# Mutating a nanobody against a HicA toxin

The target, a type II toxin-antitoxin system HicA family toxin from Alphaproteobacteria: MDRRFEQMQRNPNADWRIEDVAAICKAFELQCEKPRSGSSHYKISHPSQHAILTVPFNRPIKPVYIRKLIEFIEAVKSAT

The starting nanobody: QVQLQESGGGLVQPGGSLRLSCAASGSVSSIRSAGWYRQAPGKQREPVAISWSNGSLSYAEPVKGRFTISRDNAQNKVYLQMNSLKPEDTAVYYCWLLDESTFRYSWGQGTQVTVSS

Here is the predicted structure of the unmutated complex.
């Protein structure tokens, strides 16, 4: 289990970085696509979800996106 | 680069069975996880079955008890055994896999399953 995710669940308001998001995506088998030139957002997806989550990589990552990531991961876990 | 090809679809009567196969070719190193989704005309795609990296299996509620996902990692193949088929299972079925070395998803071209009396 990625301890970073556990810390994120406990404190979504902390100073989370896009590198933290990328590591969590790998731990939960989520596709995490880097933005193309001219885009400021990562795209996060999983085959169990038809929705795609977008997360800006600019620091600081607003807590609303961190909470959305947590909800997305819970939805993936629930679909399984 | 990984290429996926589904096969085994077709027309079957309600209550019948089909076995879908998905062959992975190209530069696939090994399968970390794999699964199936389906899409009926005019509807969004929906997940069907997932074979997770830790060996656990997950199924969408409408197919639990009727469908079984399996895979042969040595041959880079993924299977979906579909029993007790119903008209509402009619859809194009797509396989997908997560490549262990690249951590990228690949998707197949789909195979049509039609369940009609």
């Amino acid at each position: 289990m990625d301890r970073r995710f556990e810390q994120m669940q406990r404190n979504p308001n902390a100073d989370w970085r896009i590198e933290d998001v990328a590591a969590i995506c790998k731990a939960f088998e989520l596709q995490c696509e880097k933005p193309r030139s001219g885009s400021s957002h990562y795209k996060i997806s999983h085959p169990s979800q038809h929705a795609i989550l977008t997360v800006p990589f600019n620091r600081p990552i607003k807590p609303v996106y961190i909470r959305k990531l947590i909800e997305f991961i819970e939805a993936v876990k629930s679909a399984t | 680069q990984v290429q996926l090809q589904e096969s085994g679809g077709g027309l079957v009567q309600p209550g019948g069975s089909l076995r879908l196969s998905c062959a992975a070719s190209g530069s696939v190193s090994s399968i970390r996880s794999a699964g199936w989704y389906r899409q009926a005309p005019g509807k969004q795609r929906e997940p069907v079955a997932i074979s997770w990296s830790n060996g656990s299996l997950s199924y969408a509620e409408p197919v639990k008890g009727r469908f079984t996902i399996s895979r042969d990692n040595a041959q880079n193949k993924v299977y979906l055994q579909m029993n007790s088929l119903k008209p509402e299972d009619t859809a194009v079925y797509y396989c997908w896999l997560l490549d262990e070395s690249t951590f990228r998803y690949s998707w197949g071209q789909g195979t049509q399953v039609t369940v009609s009396s």

The site on the target spans helix residues K26, A27 and A79, strand residues Q31, E33 and S45, and loop residues E29, L30, H46 to H50 and T80. Numbering is sequential along each chain, with no antibody scheme applied.

Every structure and binding effect here is computed, and nothing has been measured. Each round mutates the current lead, the best nanobody so far. The first lead is the starting design, which cannot be placed reliably on the target.

## Round 1: W52M and S53Y

What do methionine and tyrosine do in CDR2?

Prediction: W52M with S53Y comes out level with the start, which remains the lead. The binder's M52 finds no lasting contact, and its Y53 only grazes target E29.

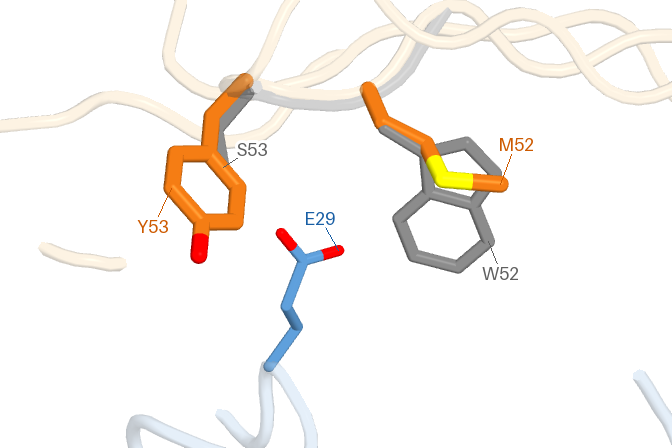
W52M and S53Y near target E29, with the old binder overlaid on the new pose; old side chains are gray, new ones orange and target residues blue. In every panel, a dashed line is a polar contact in that particular model; the text counts only contacts that most of the models share.

## Round 2: W52F and Y105F

What about phenylalanines in both CDR2 and CDR3?

Prediction: W52F with Y105F comes out ahead and becomes the current lead. A defined pose appears. Binder F105 nestles against target L30, Q31, H46 and P47, and its backbone hydrogen-bonds to Q31, while binder F52 just brushes target E29. That partly nonpolar patch plausibly suits a ring without a hydroxyl, but neither mutation is tested alone.

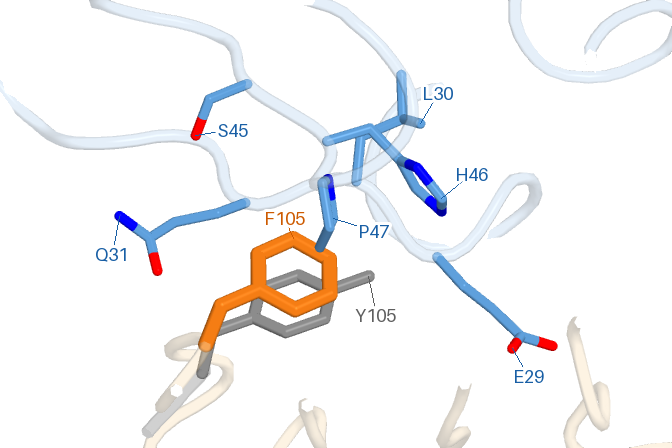
Y105F with target E29, L30, Q31, S45, H46 and P47.

## Round 3: S33V and S53T

How do branched side chains compare with serines in CDR1 and CDR2?

Prediction: S33V with S53T falls far behind. In the lead, both binder serines hydrogen-bond to target E29; the variant has no reliable pose. Valine lacks a hydroxyl and threonine adds a methyl, so either could disturb that arrangement.

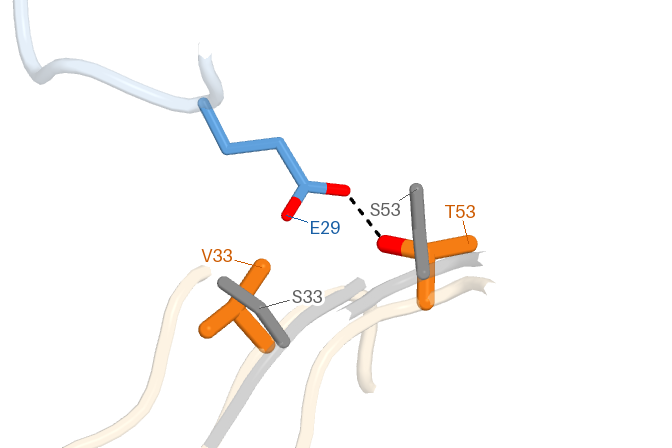
S33V and S53T beside target E29.

## Round 4: S33K

How does lysine fare at binder position 33?

Prediction: S33K also lands far behind. Serine's hydrogen bond to target E29 goes, along with any dependable placement. Lysine complements glutamate in charge but is probably too long for this spot.

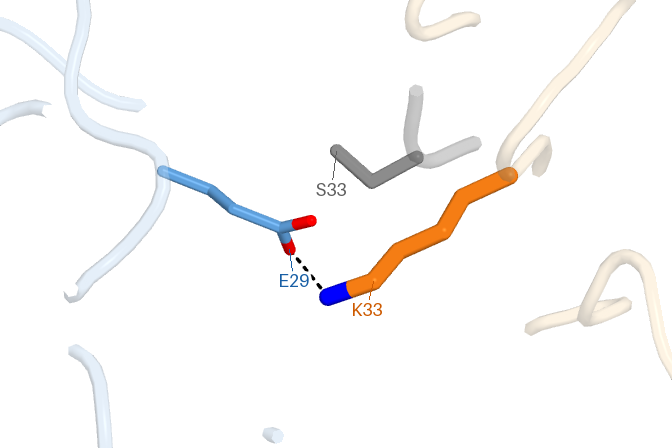
S33K beside target E29.

## Round 5: I50V

What happens when a CDR2 isoleucine loses a carbon?

Prediction: I50V finishes about even, and the lead stands. Valine rests against target T80 as isoleucine does. Elsewhere, binder S58 shifts its hydrogen bond to T80's backbone, and binder R45 and F103 lose contacts with target H50 and E29 respectively, at no evident cost.

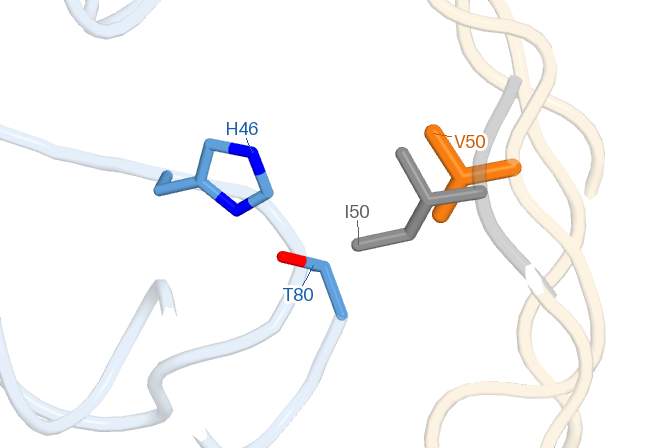
I50V with target H46 and T80.

## Round 6: R104Y and F105N

What follows from changing neighbouring CDR3 residues together?

Prediction: R104Y with F105N comes out far behind. In the lead, binder R104 lies against target Q31 and forms a salt bridge with E33, while binder F105 covers the patch from target L30 to P47. The variant gives up both the charge and that ring, and its pose becomes uncertain. The blame cannot be divided.

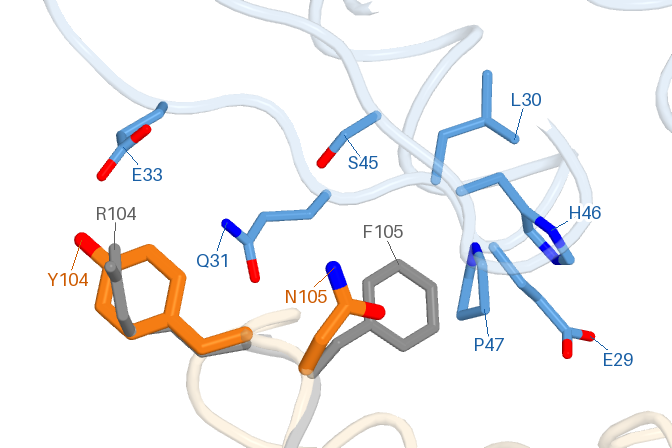
R104Y and F105N overlaid on the earlier pose, with target E29, L30, Q31, E33, S45, H46 and P47.

## Round 7: R32H

How does histidine compare with arginine in CDR1?

Prediction: R32H trails by a wide margin. Binder R32 hydrogen-bonds to the backbone of target K26 and leans on E29, whereas histidine yields no trustworthy pose. The shorter, mostly neutral ring likely cannot do both jobs.

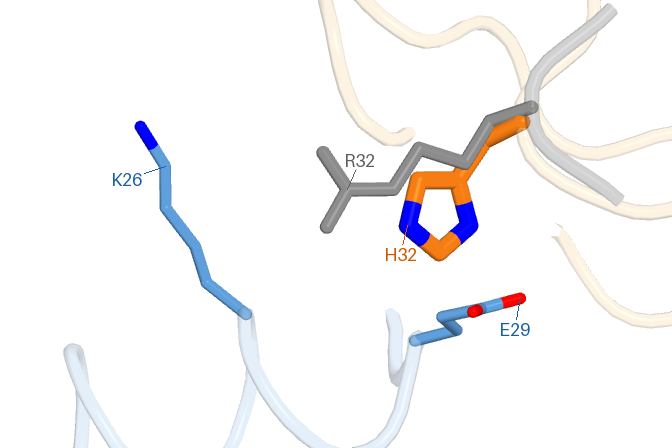
R32H overlaid on the earlier pose, with target K26 and E29.

## Round 8: Y59F

Does the hydroxyl on this CDR2 tyrosine matter?

Prediction: Y59F ties with the lead and is not kept. Either ring only skims target T80. Binder R45 gains contact with target H50, and binder S58 a hydrogen bond to T80's backbone, without shifting the result.

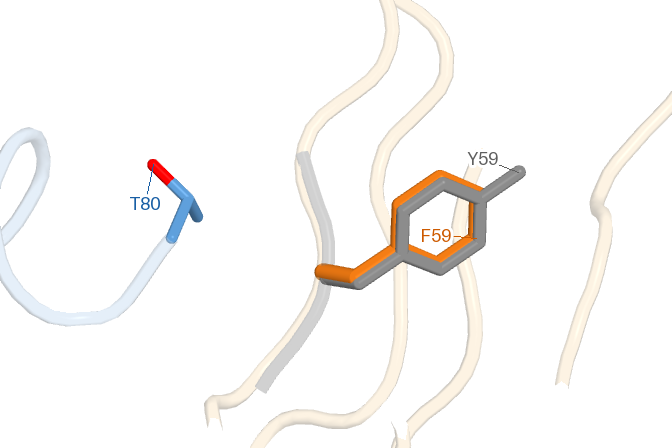
Y59F near target T80.

## Round 9: F103Q

What does a polar amide do in place of a CDR3 ring?

Prediction: F103Q comes out far ahead and is the new lead. Binder F103 touches target K26, E29 and L30; glutamine keeps only K26, which binder R32 now also lies against. A flexible polar side chain may suit these charged neighbours better and leave R32 room to settle, though the contacts hardly explain so large a gain.

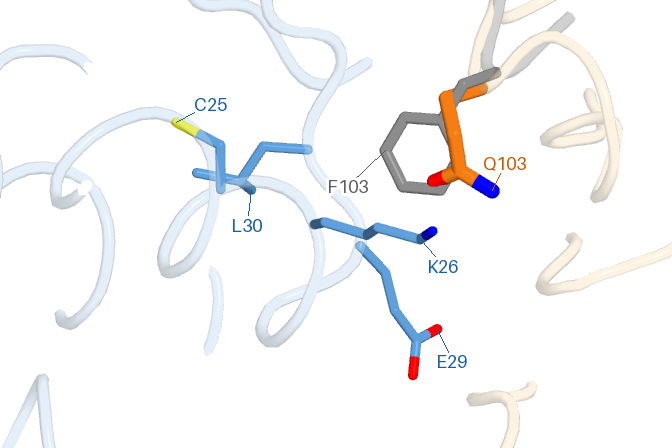
F103Q with target C25, K26, E29 and L30.

## Round 10: R32Y

How does tyrosine do at binder position 32?

Prediction: R32Y falls behind. Tyrosine still meets target E29 but loses arginine's packing and backbone hydrogen bond at K26. As with histidine, a ring seems a poor substitute for a long, charged hydrogen-bond donor.

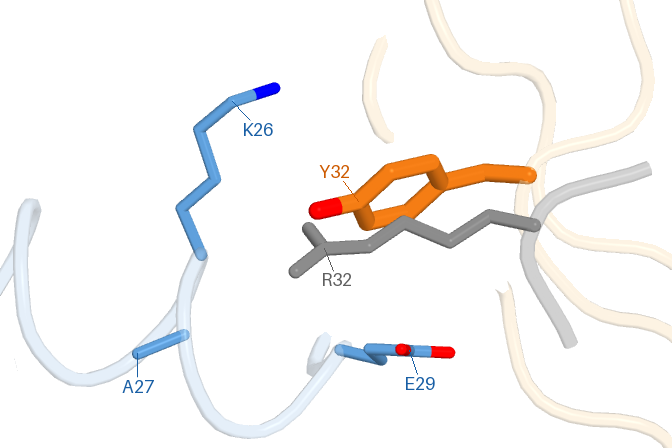
R32Y with target K26, A27 and E29.

## Round 11: S33G

What if binder position 33 has no side chain?

Prediction: S33G ends up behind. Glycine cannot make serine's hydrogen bond and scarcely reaches target E29. Binder R32 gains a salt bridge to E29, apparently not enough to compensate. Smallness alone does not seem to suffice here.

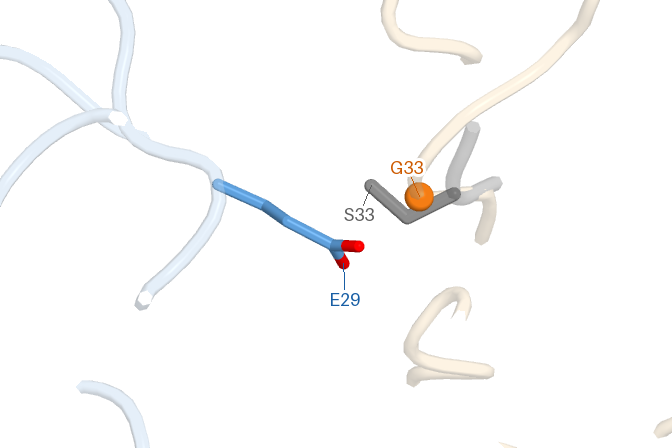
S33G beside target E29.

## Round 12: Y59E

How is a negative charge received at binder position 59?

Prediction: Y59E makes no real difference, so the lead stays. Glutamate, like tyrosine, has only glancing contact with target T80, which suggests a peripheral position.

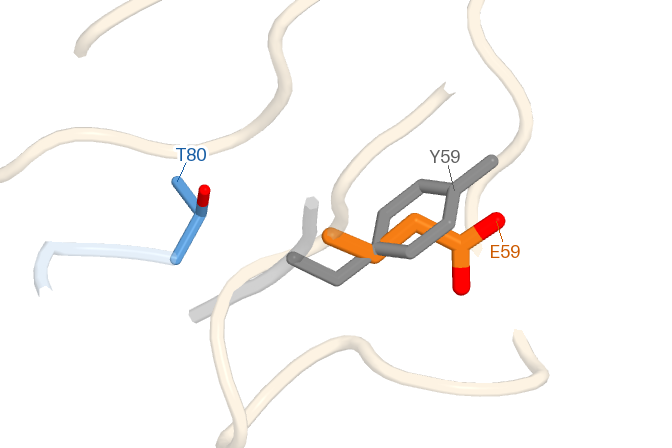
Y59E near target T80.

## Round 13: F52R

What does arginine do at binder position 52?

Prediction: F52R moves ahead and takes the lead. Phenylalanine by now sits against target E29; arginine only brushes E29 and T80, and binder S58 loses its hydrogen bond to T80. These contacts do not explain the gain. Positive charge near E29 may help, although no salt bridge from R52 appears.

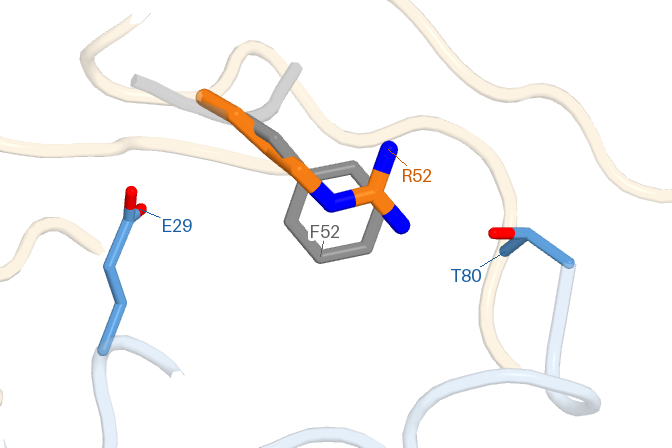
F52R with target E29 and T80.

## Round 14: S33N and Y59N

What about asparagines in CDR1 and CDR2?

Prediction: S33N with Y59N drops far behind. The pose becomes unreliable, taking with it binder S33's hydrogen bond to target E29 and binder Y59's slight contact with target T80. Earlier single mutations make position 33 the likelier cause, but this round cannot isolate it.

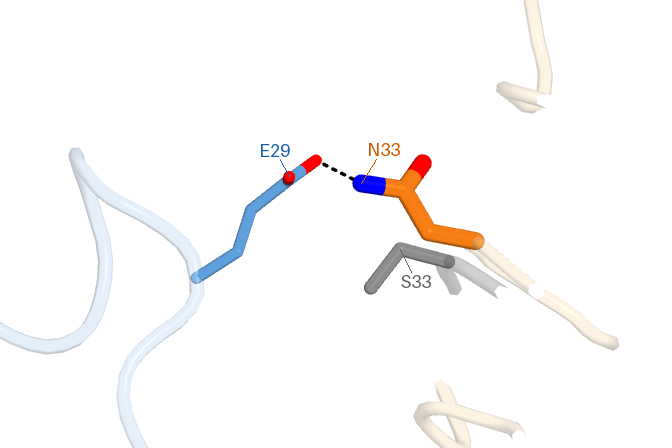
S33N beside target E29.

## Round 15: R32Q and I50T

How do neutral polar residues fare at binder positions 32 and 50?

Prediction: R32Q with I50T comes out behind. Glutamine keeps the hydrogen bond to target K26's backbone and the contact with E29, but not the packing against K26. Threonine loses isoleucine's hold on target T80. Binder framework residues Q44, R45 and P47 also shed contacts along target S48 to H50. Gains elsewhere, including a salt bridge from binder E100 to target K26, do not make up the difference, and either mutation could be responsible.

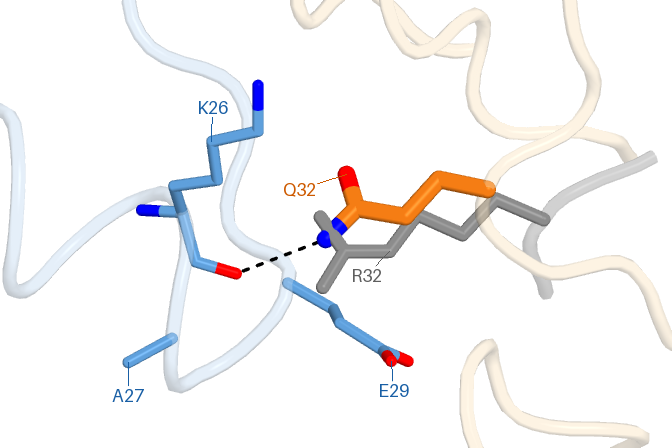
R32Q with target K26, A27 and E29.

## Round 16: Q103Y

What does tyrosine do at binder position 103?

Prediction: Q103Y finishes behind. Glutamine in this lead only lightly touches target K26 and Q31. Tyrosine presses against K26, but binder S33 loses its hydrogen bond to target E29. Both aromatics trail glutamine here, perhaps because a ring unsettles nearby CDR1.

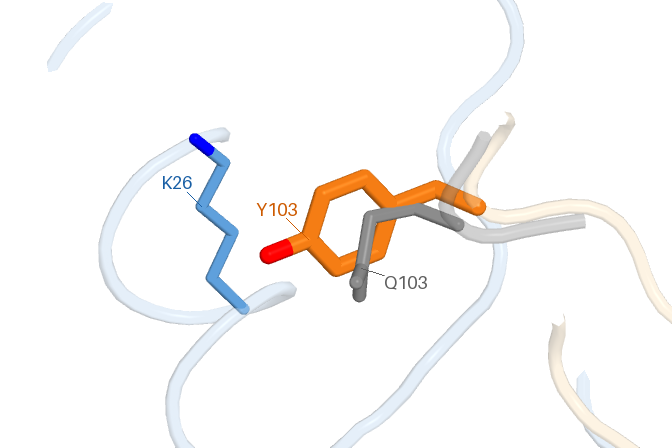
Q103Y beside target K26.

## Round 17: S53Y and W96S

What if CDR2 gains a ring while CDR3 loses one?

Prediction: S53Y with W96S comes out behind. Binder Y53 lies against target E29 and keeps the backbone hydrogen bond, but loses serine's side-chain bond. Binder W96 covers target H46 and P47, whereas serine only grazes P47. Binder R52 gains a salt bridge to target E29, yet binder S33 loses its bond there and binder R32 sits near the like-charged target K26. Both mutations plausibly contribute.

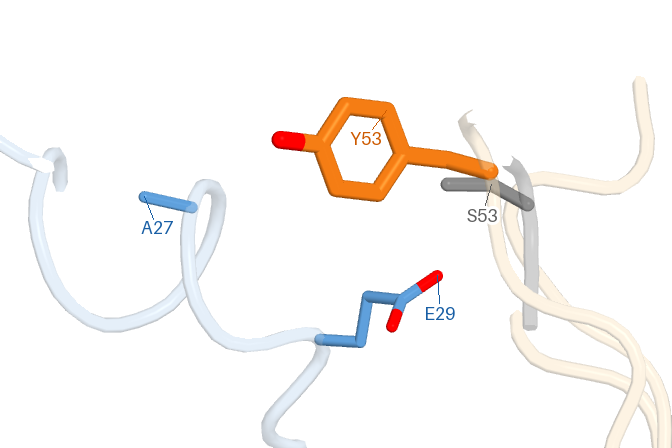
S53Y with target A27 and E29.

## The final design

The best design is the round 13 lead, carrying Y105F, F103Q and arginine at position 52 (W52F, then F52R). It comes out far ahead of the start in the prediction, with a confidently modelled interface.

Its sequence: QVQLQESGGGLVQPGGSLRLSCAASGSVSSIRSAGWYRQAPGKQREPVAISRSNGSLSYAEPVKGRFTISRDNAQNKVYLQMNSLKPEDTAVYYCWLLDESTQRFSWGQGTQVTVSS

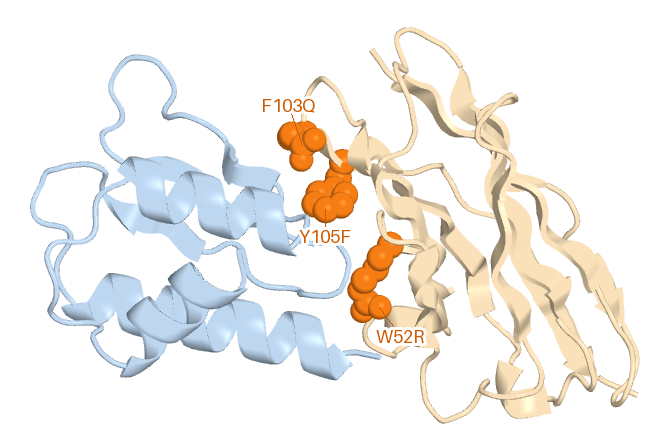
The final complex, with the target pale blue, the binder pale orange and side chains that differ from the start as orange spheres.

## What this target wants

Around target E29, the predictions favor small hydroxyl donors: serine at binder position 33 and, less cleanly tested, at 53. Binder R32 spans target K26 and E29, and binder L98 also rests on E29. Arginine is preferred to phenylalanine at binder position 52, and glutamine to aromatics at 103.

The target's L30, Q31, H46 and P47 patch appears to want aromatic cover, supplied by binder F105 and W96, with binder R104 pairing with target E33 alongside. These positions were changed only in pairs, so their individual worth is inferred.

Binder framework residues Q44, R45 and P47, never mutated, meet target S48 to H50, A79 and T80. Binder S58 and I50 also touch T80, and valine serves equally well at 50. Binder position 59 tolerates both phenylalanine and glutamate.

The predictions argue against replacing binder S33, putting rings at 32 or 103, or giving up R104 and F105 together. They also show that an added contact, even a salt bridge, need not mean a better design.